# An antibody Fv against a gamma-glutamylcyclotransferase

An arginine stood out from a helix of the target, within reach of both antibody chains, with an aspartate next to it. The target was a gamma-glutamylcyclotransferase from Campylobacterota, or possibly one domain of it, and the binder was an antibody Fv. All structures and binding outcomes here were computed, and none came from an assay.

Target: MRKEYLFVYGTLKRDFNHPMHKILEKYALFAGEGFVYGKLYKISWYPGLKLSLHKKDKVYGEVYLLKNPKKVFEILDRYEECSKRFSVKEYKRVKIYISTPRIKLKGWIYKYIKKTSANLRINSGVF

Starting Fv: VH: QVQLVQSGAEVKKPGASVKVSCKASGYTNTFFYMHWVRQAPGQGLEWIGKIFYPAGITHFNQKFEDRATLTVDRSTSTVYMELSSLRSEDTAVYYCAKEENGALAYWGQGTTVTVSS VL: DIQMTQSPSSLSASVGDRVTITCRTSGNVNKILAWYQQKPGKAPKLLIYNANNLEDAVPSRFSGSGSGTDYTLTISSLQPEDFATYYCQHGRFRPWTFGGGTKVEIK

Computed backbone of the complex, before any changes:
């Protein structure tokens, strides 16, 4: 059985208490804190992540071990891709290295695919 | 081999402030939450708050939000907890603790703070 | 705030007994629940994280189980060194909260 991980950096974090977090409650297990190399932007009431090759660009979030990856992605792909606009895709799911306190692991994230403005960057890397 | 070493015991009068230090070593990276937890004599454990070491972002138990301050000095690998407007019920052992996997995996030795008139 | 109801508050048992301590939460903590052992004058020691994961160097007689709002710490064969107070704690929501503790005394 292959382990699959999801990295969340916005409204799906445990403390944010968004209704879609219930999908993680049902189909995933909290696996701790982590970060990825990227830039975090305020899109609206929710953030977006752009990947970065620069080691100083970090986005912090939470790692979840997926008990049922197919079900989770079936639901979240639809939510992240279409939930905010008229069939307009804002996010793409990609697999990248996630840094955790003890190891680096390969896992999934939803990166933002629309244009962003530098003045909307969240420089702390924490939403 | 993570180690958390706290500053020594403090005796304070009501209305004063106390600042407790927690020096961290032995970790392999700098991204973690440091938590503060206290225990009054003969009582259970009470969460005060946490600070995200890399960014200094803090979260507090609402009970302490107006009196507690958490800071980090990355040059000395030290986290500080300051509690102001002390009362006799603030007499407790204060612990720093490093989070891993949603739990407090490493604890300092504790700092006794006594508040008496 | 999530309220943590730990039971029993104290118990006495003999060496070799199976001991079970329960922790009920007022809301779903999604297995983000830890168990700690604390001996007098010492800091708490993590035993179990994520409900059922044994922390390194913790004896295998300790185990955790549960989900949702109901969690259990079990000591399969109580030893003299297990005299201590045990706490549950959730890390799902802020504030983090602890159970009231269970004092285990060896007969």
């Amino acid at each position: 059985m292959r382990k699959e991980y999801l990295f969340v950096y916005g409204t799906l974090k445990r403390d944010f208490n968004h209704p879609m977090h219930k999908i993680l409650e049902k189909y995933a297990l909290f696996a701790g804190e982590g970060f990825v190399y990227g830039k975090l932007y305020k899109i609206s009431w929710y953030p977006g992540l752009k990947l970065s090759l620069h080691k100083k660009d970090k986005v912090y979030g939470e790692v979840y071990l997926l008990k049922n990856p197919k079900k989770v992605f079936e639901i979240l792909d639809r939510y992240e891709e279409c939930s905010k606009r008229f069939s307009v895709k804002e996010y793409k799911r990609v697999k990248i290295y996630i840094s955790t306190p003890r190891i680096k692991l390969k896992g999934w994230i939803y990166k933002y695919i629309k244009k962003t403005s530098a003045n909307l960057r969240i420089n702390s890397g924490v939403f | 081999q993570v180690q958390l070493v706290q500053s020594g015991a403090e005796v304070k009068k009501p209305g004063a402030s106390v600042k407790v230090s927690c020096k961290a070593s032995g970790y392999t990276n700098t991204f973690f939450y440091m938590h503060w937890v206290r225990q009054a004599p003969g009582q259970g454990l009470e969460w005060i708050g946490k600070i995200f070491y890399p960014a200094g972002i803090t979260h507090f138990n609402q009970k302490f939000e107006d009196r507690a301050t958490l800071t980090v000095d990355r040059s000395t690998s030290t986290v500080y907890m300051e509690l102001s407007s002390l009362r006799s019920e603030d007499t407790a052992v204060y612990y720093c603790a490093k989070e891993e996997n949603g739990a407090l995996a490493y604890w300092g030795q504790g700092t006794t703070v006594t508040v008496s008139s | 705030d999530i309220q943590m109801t730990q039971s029993p508050s104290s118990l006495s048992a003999s060496v070799g007994d199976r001991v079970t301590i329960t922790c009920r939460t007022s809301g779903n903590v999604n297995k983000i629940l830890a168990w700690y052992q604390q001996k007098p004058g010492k800091a708490p020691k993590l035993l179990i994280y994520n409900a059922n994961n044994l922390e390194d160097a913790v004896p295998s007689r300790f185990s955790g189980s549960g989900s949702g709002t109901d969690y259990t710490l079990t000591i399969s064969s109580l030893q003299p060194e297990d005299f201590a107070t045990y706490y549950c704690q959730h890390g799902r929501f802020r504030p983090w909260t602890f159970g009231g503790g269970t004092k285990v005394e060896i007969k």

Numbering runs sequentially along each chain, not by an antibody scheme. Binder residues are marked heavy or light, and unmarked residues belong to the target.

In the starting model, the arginine, R14, formed a salt bridge with heavy E99, while D15 paired with heavy K50 and light R94. The light chain also reached helical H21 and E25 and strand residue F30. The heavy chain covered the strand residues E33 to F35 and Y60, along with loop residues around P101 and V126. Each variant was built on, and compared with, the best design so far, called the template.

## Around target Y60, R14 and D15

Binding was first examined for heavy P54E, heavy Y106F and light R94K, and the prediction was a loss relative to the template. Heavy P54 had rested against Y60, heavy Y106 had grazed R102, and light R94 had paired with D15. The variant could not be placed reliably on the target, so no new contacts were available to explain the loss.

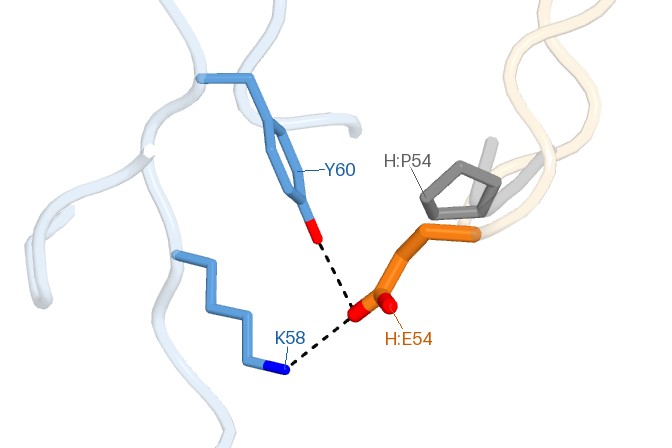
Heavy P54E near target K58 and Y60, with the old side chain gray, the new one orange and target residues blue, as in all close-ups. Here and below, any dashes link polar atoms that lie close in one sampled model; a bond that most other predictions lack is treated as absent in the text.

Applied together, light K31R and R92Y were predicted to be beneficial, and this variant became the template. In CDR-L3, light Y92 gave up the arginine's salt bridge to E25 but kept hydrogen bonds to R14 and H21 and laid its ring against F30. Light R31, in CDR-L1, made no lasting contact. Light F93 now met R14, and light R94 gained a backbone hydrogen bond to D15. These additions may have outweighed the lost salt bridges of heavy K50 and E99.

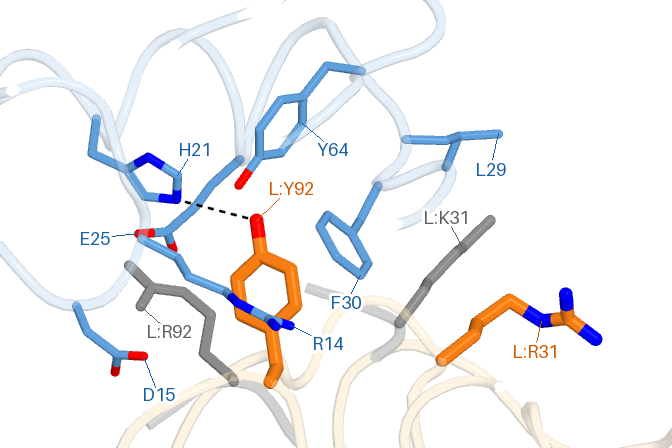
Light R92Y and K31R, with target R14, D15, H21, E25 and F30 among the residues drawn.

Light F93I with W96Y made for a worse predicted binder. The new hydroxyl of light Y96 bonded to D15, which the tryptophan had not engaged, but light I93 only brushed R14, where the phenylalanine had lain against it. Light Y92 traded F30 for E25, and light R94 lost its backbone bond to D15. The new polar contacts apparently did not compensate.

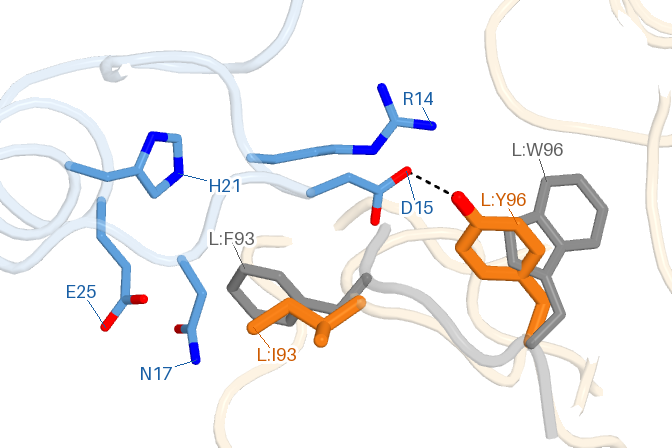
Light F93I and W96Y beside target R14, D15, N17, H21 and E25.

The variant with heavy F31P, heavy Y33H and light F93L was a far weaker predicted hit, with no dependable pose. In CDR-H1, heavy F31 had spanned E33, G34, Y60 and P101, and heavy Y33 had leaned on E33. Light F93 had covered R14. Shrinking all these aromatic side chains at once plausibly removed too much contact surface.

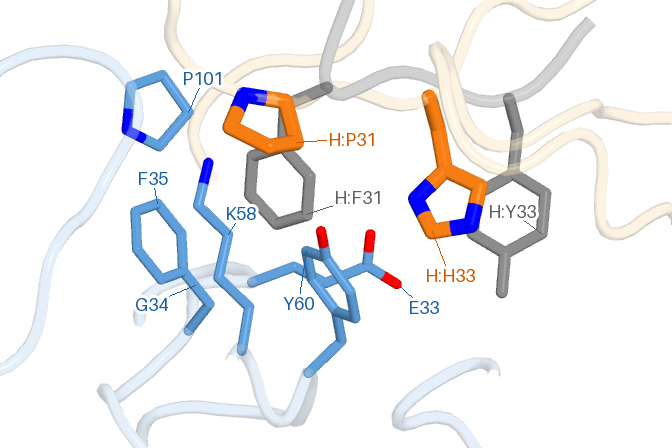
Heavy F31P and Y33H facing target E33, G34, F35, K58, Y60 and P101.

## The strand at target F30 and its surroundings

Carrying heavy N101V, light Y92R and light F93I, the Fv was predicted to bind far better, and it became the template. In CDR-H3, heavy N101 had only skimmed R102, whereas the valine settled against F30, A31 and G32, a largely nonpolar stretch suited to a compact hydrophobic side chain. The restored light R92 bridged to E25 and hydrogen-bonded to N17 and the R14 backbone, while light I93 moved against N17. The heavy K50 and E99 salt bridges returned. Light F93I had also appeared in a losing variant, so its value may depend on its neighbors.

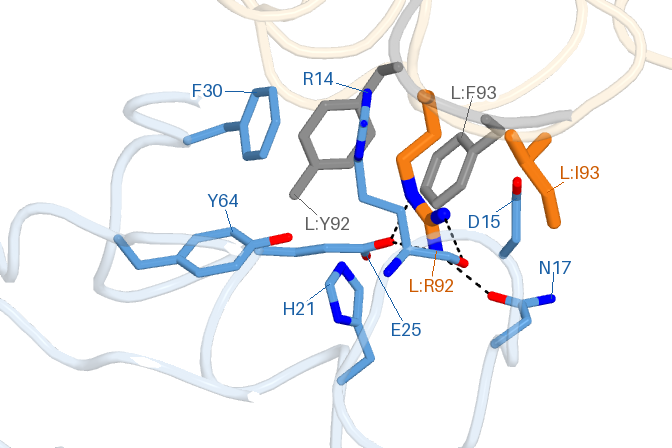
Light Y92R and F93I among target R14, D15, N17, H21, E25 and F30.

For heavy G102M, light N50G and light R94I, the computed result was a large loss, and no trustworthy complex emerged. Light N50, in CDR-L2, had hydrogen-bonded to the F30 backbone, and light R94 had paired with D15. Neither new side chain could do the same. Methionine may also have crowded the space by R14 and F30, where heavy G102 had sat.

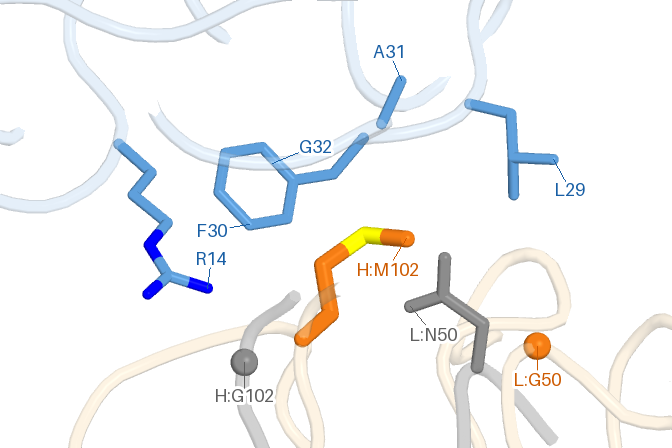
Heavy G102M and light N50G near target R14 and L29 to G32.

## Target Y60 and the helical patch

Heavy N29Q, heavy P54E and light E55Q were together predicted to be beneficial, and were carried into the template. In CDR-H2, heavy E54 kept the proline's contact with Y60 and added a hydrogen bond, as a carboxylate can with a tyrosine hydroxyl. Heavy Q29 lay against P101 like the asparagine before it, and light position 55 stayed clear of the target. The new bond was the most visible explanation, though heavy P54E was not isolated and had also been part of the first, losing variant.

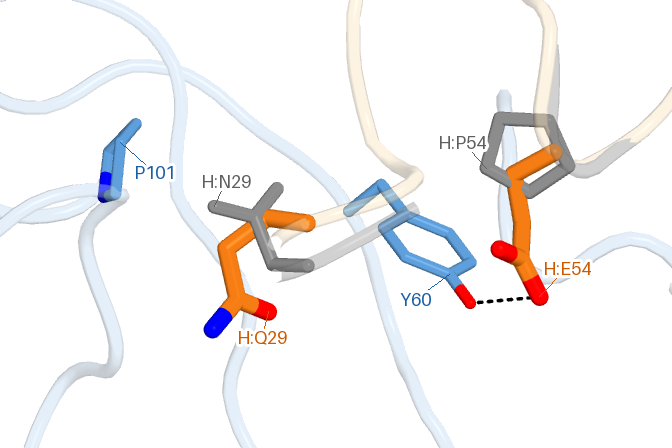
Heavy N29Q and P54E with target Y60 and P101.

Heavy F52L, light D56F and light R92Y made for a worse binder in the model. Heavy L52 still touched Y60 but lost V126, and light F56 forfeited the aspartate's salt bridge to R102. Light Y92 engaged R14, H21 and E25, but without a charge pair, and the heavy K50 and E99 salt bridges vanished again. Since this tyrosine had earlier accompanied a gain, it could not simply be blamed.

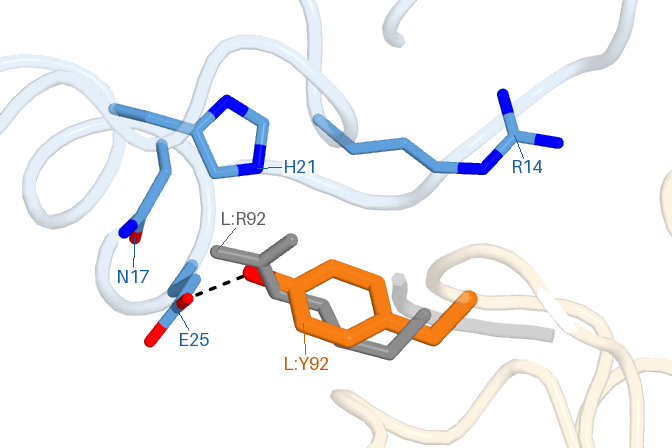
Light R92Y against target R14, N17, H21 and E25.

The Fv with heavy A55H, heavy G102L and light R92N was a far weaker predicted hit and could not be positioned with confidence. Heavy A55 had only grazed S124 and V126. Asparagine at light 92 was shorter than arginine and had no charge to offer E25. Bulk at heavy 102 again coincided with an unresolved pose, suggesting little room there.

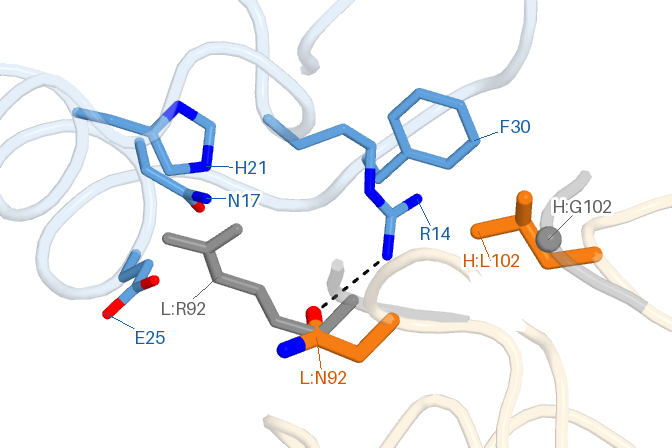
Light R92N and heavy G102L near target R14, N17, H21, E25 and F30.

With heavy F52Y and E99D, the Fv was expected to bind far worse. Heavy Y52 kept the contacts with Y60 and V126. Heavy D99, a methylene shorter than glutamate, lost the salt bridge to R14 yet stayed near the like-charged E33. Keeping the repulsion without the attraction was a plausible cost, although the added hydroxyl of heavy Y52 could have contributed.

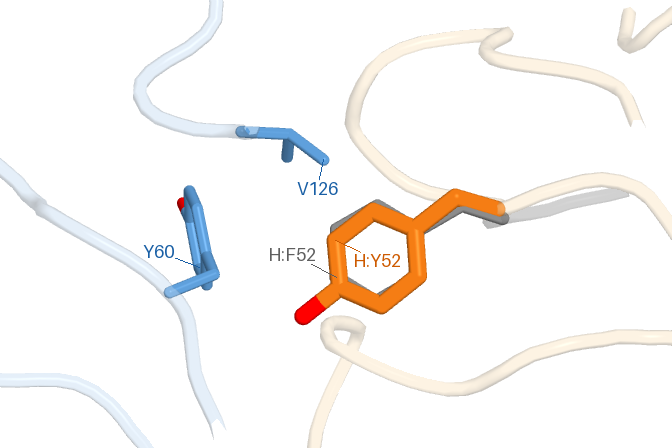
Heavy F52Y with target Y60 and V126.

Heavy K50T, heavy F52L and light I32T gave a large predicted loss. Heavy T50 could not replace the lysine's salt bridge with D15, and heavy L52 again missed V126. In CDR-L1, light I32 had touched both R14 and F30, but the threonine reached only F30. The heavy E99 bridge to R14 went too, and new bonds from light N30 to the target backbone apparently did not make up for these losses.

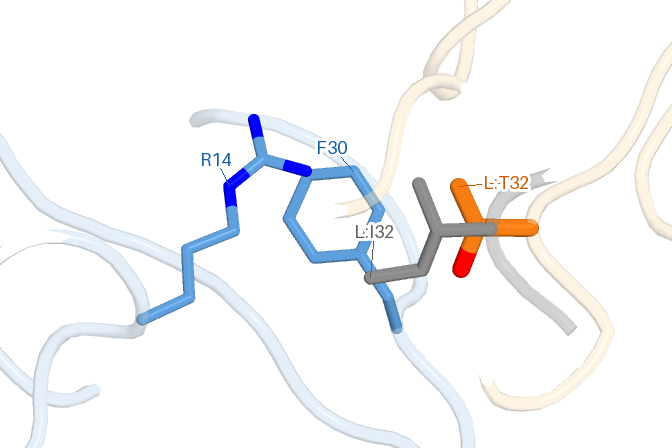
Light I32T beside target R14 and F30.

## The surface from target F30 to P101 and V126

The combination of heavy F31Y, light N30D and light I32S was predicted to be strongly detrimental. The pose shifted, and heavy V101 came away from F30 and G32. Heavy Y31 kept most of the phenylalanine's contacts but lost T100. Light D30 stayed against E25, now acid beside acid, and light S32 reached neither R14 nor F30. Repulsion and lost nonpolar contact were both plausible causes.

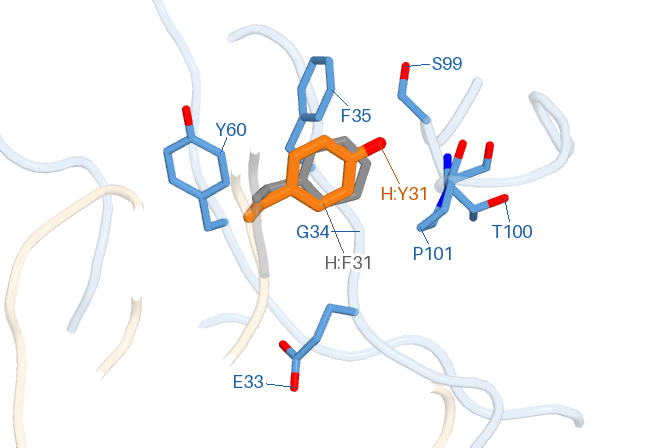
Heavy F31Y with target E33 to F35, Y60 and S99 to P101.

Heavy F31M, heavy F52L and light R94N made for a worse predicted binder. Heavy M31 covered much the same surface as the ring, apart from T100, and heavy L52 once more lost V126. Light N94 still hydrogen-bonded to D15, but its salt bridge was gone, as was that of heavy K50. Neutral hydrogen bonding may have been an incomplete substitute at this acidic residue.

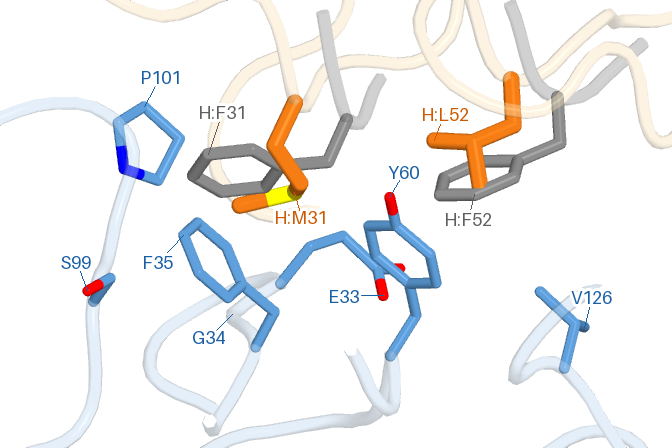
Heavy F31M and F52L near target E33 to F35, Y60, P101 and V126.

The variant with heavy T28A, heavy A55L and light N50G was a weaker predicted hit. Heavy A28 gave up only a marginal contact with P101. Heavy L55 gained contact with Y60 and S124, but heavy F52 lost V126, perhaps nudged by its larger neighbor. Light G50 had no side chain to bond with the F30 backbone.

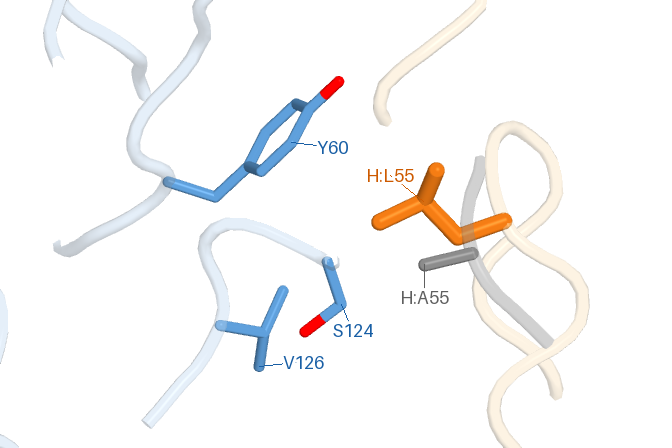
Heavy A55L among target Y60, S124 and V126.

Carrying heavy F31Q and light I32V, the Fv was modelled as binding far worse. Heavy Q31 retained only F35 and Y60, leaving E33, G34, T100 and P101, and light V32 held F30 but lost R14. No other contact changes appeared, which pointed to lost nonpolar coverage at one or both positions.

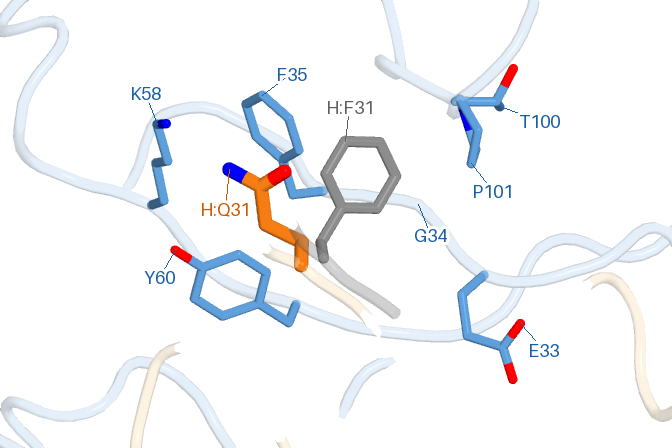
Heavy F31Q facing target E33 to F35, Y60, T100 and P101.

For heavy Q29V, E54P and V101F, the prediction was a loss. Heavy V29 still met P101, but the returning proline at heavy 54 made no steady contact, giving up the Y60 hydrogen bond. Heavy F101 touched A31 and G32 but lost F30, so a larger side chain did not bring wider coverage.

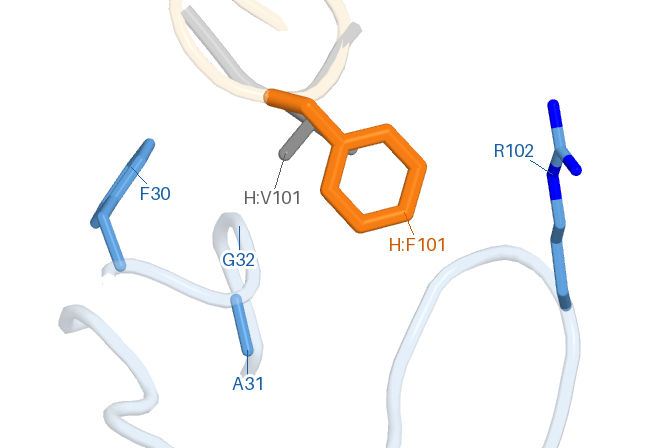
Heavy V101F with target F30, A31, G32 and R102.

Heavy E54D, A55R and V101E were predicted to be detrimental. Heavy D54 kept the hydrogen bond to Y60 without lying against it, and heavy R55 added bonds to Y60 and the S124 backbone. Heavy E101 formed a salt bridge with R102 but left F30 and A31. The added polar contacts seemed not to repay the lost nonpolar ones.

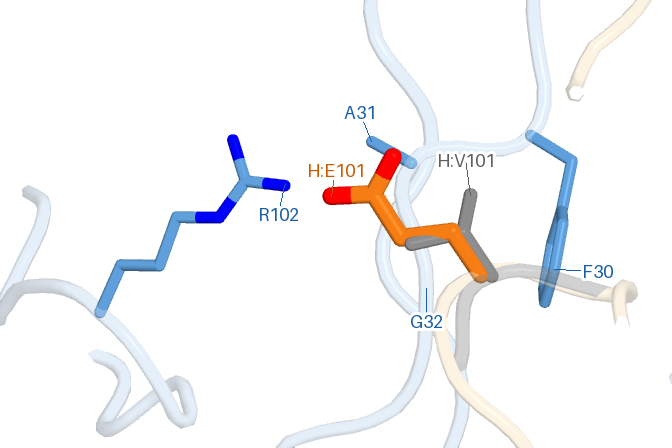
Heavy V101E beside target F30, A31, G32 and R102.

## The interface as a whole

The best design differed from the start by heavy N29Q, P54E and N101V and light K31R, E55Q and F93I. It was predicted to bind far better than the starting Fv, with a confidently modelled interface.

Final Fv: VH: QVQLVQSGAEVKKPGASVKVSCKASGYTQTFFYMHWVRQAPGQGLEWIGKIFYEAGITHFNQKFEDRATLTVDRSTSTVYMELSSLRSEDTAVYYCAKEEVGALAYWGQGTTVTVSS VL: DIQMTQSPSSLSASVGDRVTITCRTSGNVNRILAWYQQKPGKAPKLLIYNANNLQDAVPSRFSGSGSGTDYTLTISSLQPEDFATYYCQHGRIRPWTFGGGTKVEIK

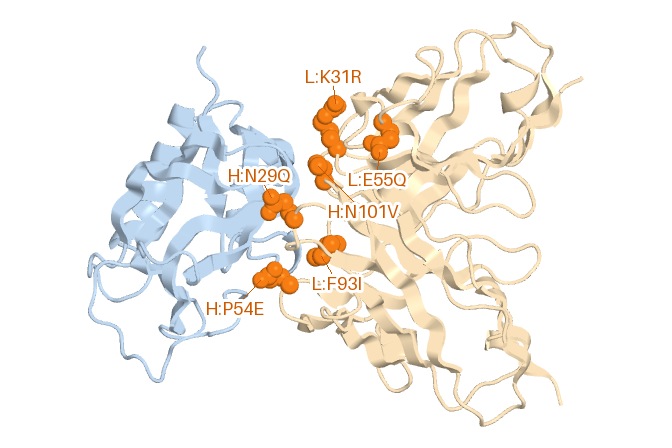
The final complex, with the target pale blue, the binder pale orange and the side chains that differ from the start as orange spheres.

Because substitutions always came in groups, preferences at single positions remain inferences. On the strands and nearby loops, the predictions favored nonpolar side chains of the right size: phenylalanine at heavy 31 across E33 to F35, Y60, T100 and P101, phenylalanine at heavy 52 reaching Y60 and V126, valine at heavy 101 on F30 to G32, and isoleucine at light 32 between R14 and F30.

At the charged patch they favored long, complementary side chains: heavy E99 for R14, heavy K50 and light R94 for D15, and light R92 for E25, where tyrosine gave mixed results. Heavy E54 at Y60 and light N50 at the F30 backbone supplied hydrogen bonds worth retaining.

The predictions argued against enlarging heavy G102 or A55, shrinking light I32, replacing the ring at heavy 31 or 52, shortening heavy E99, placing an acid beside E25, and trading nonpolar contact at target F30 for an extra salt bridge.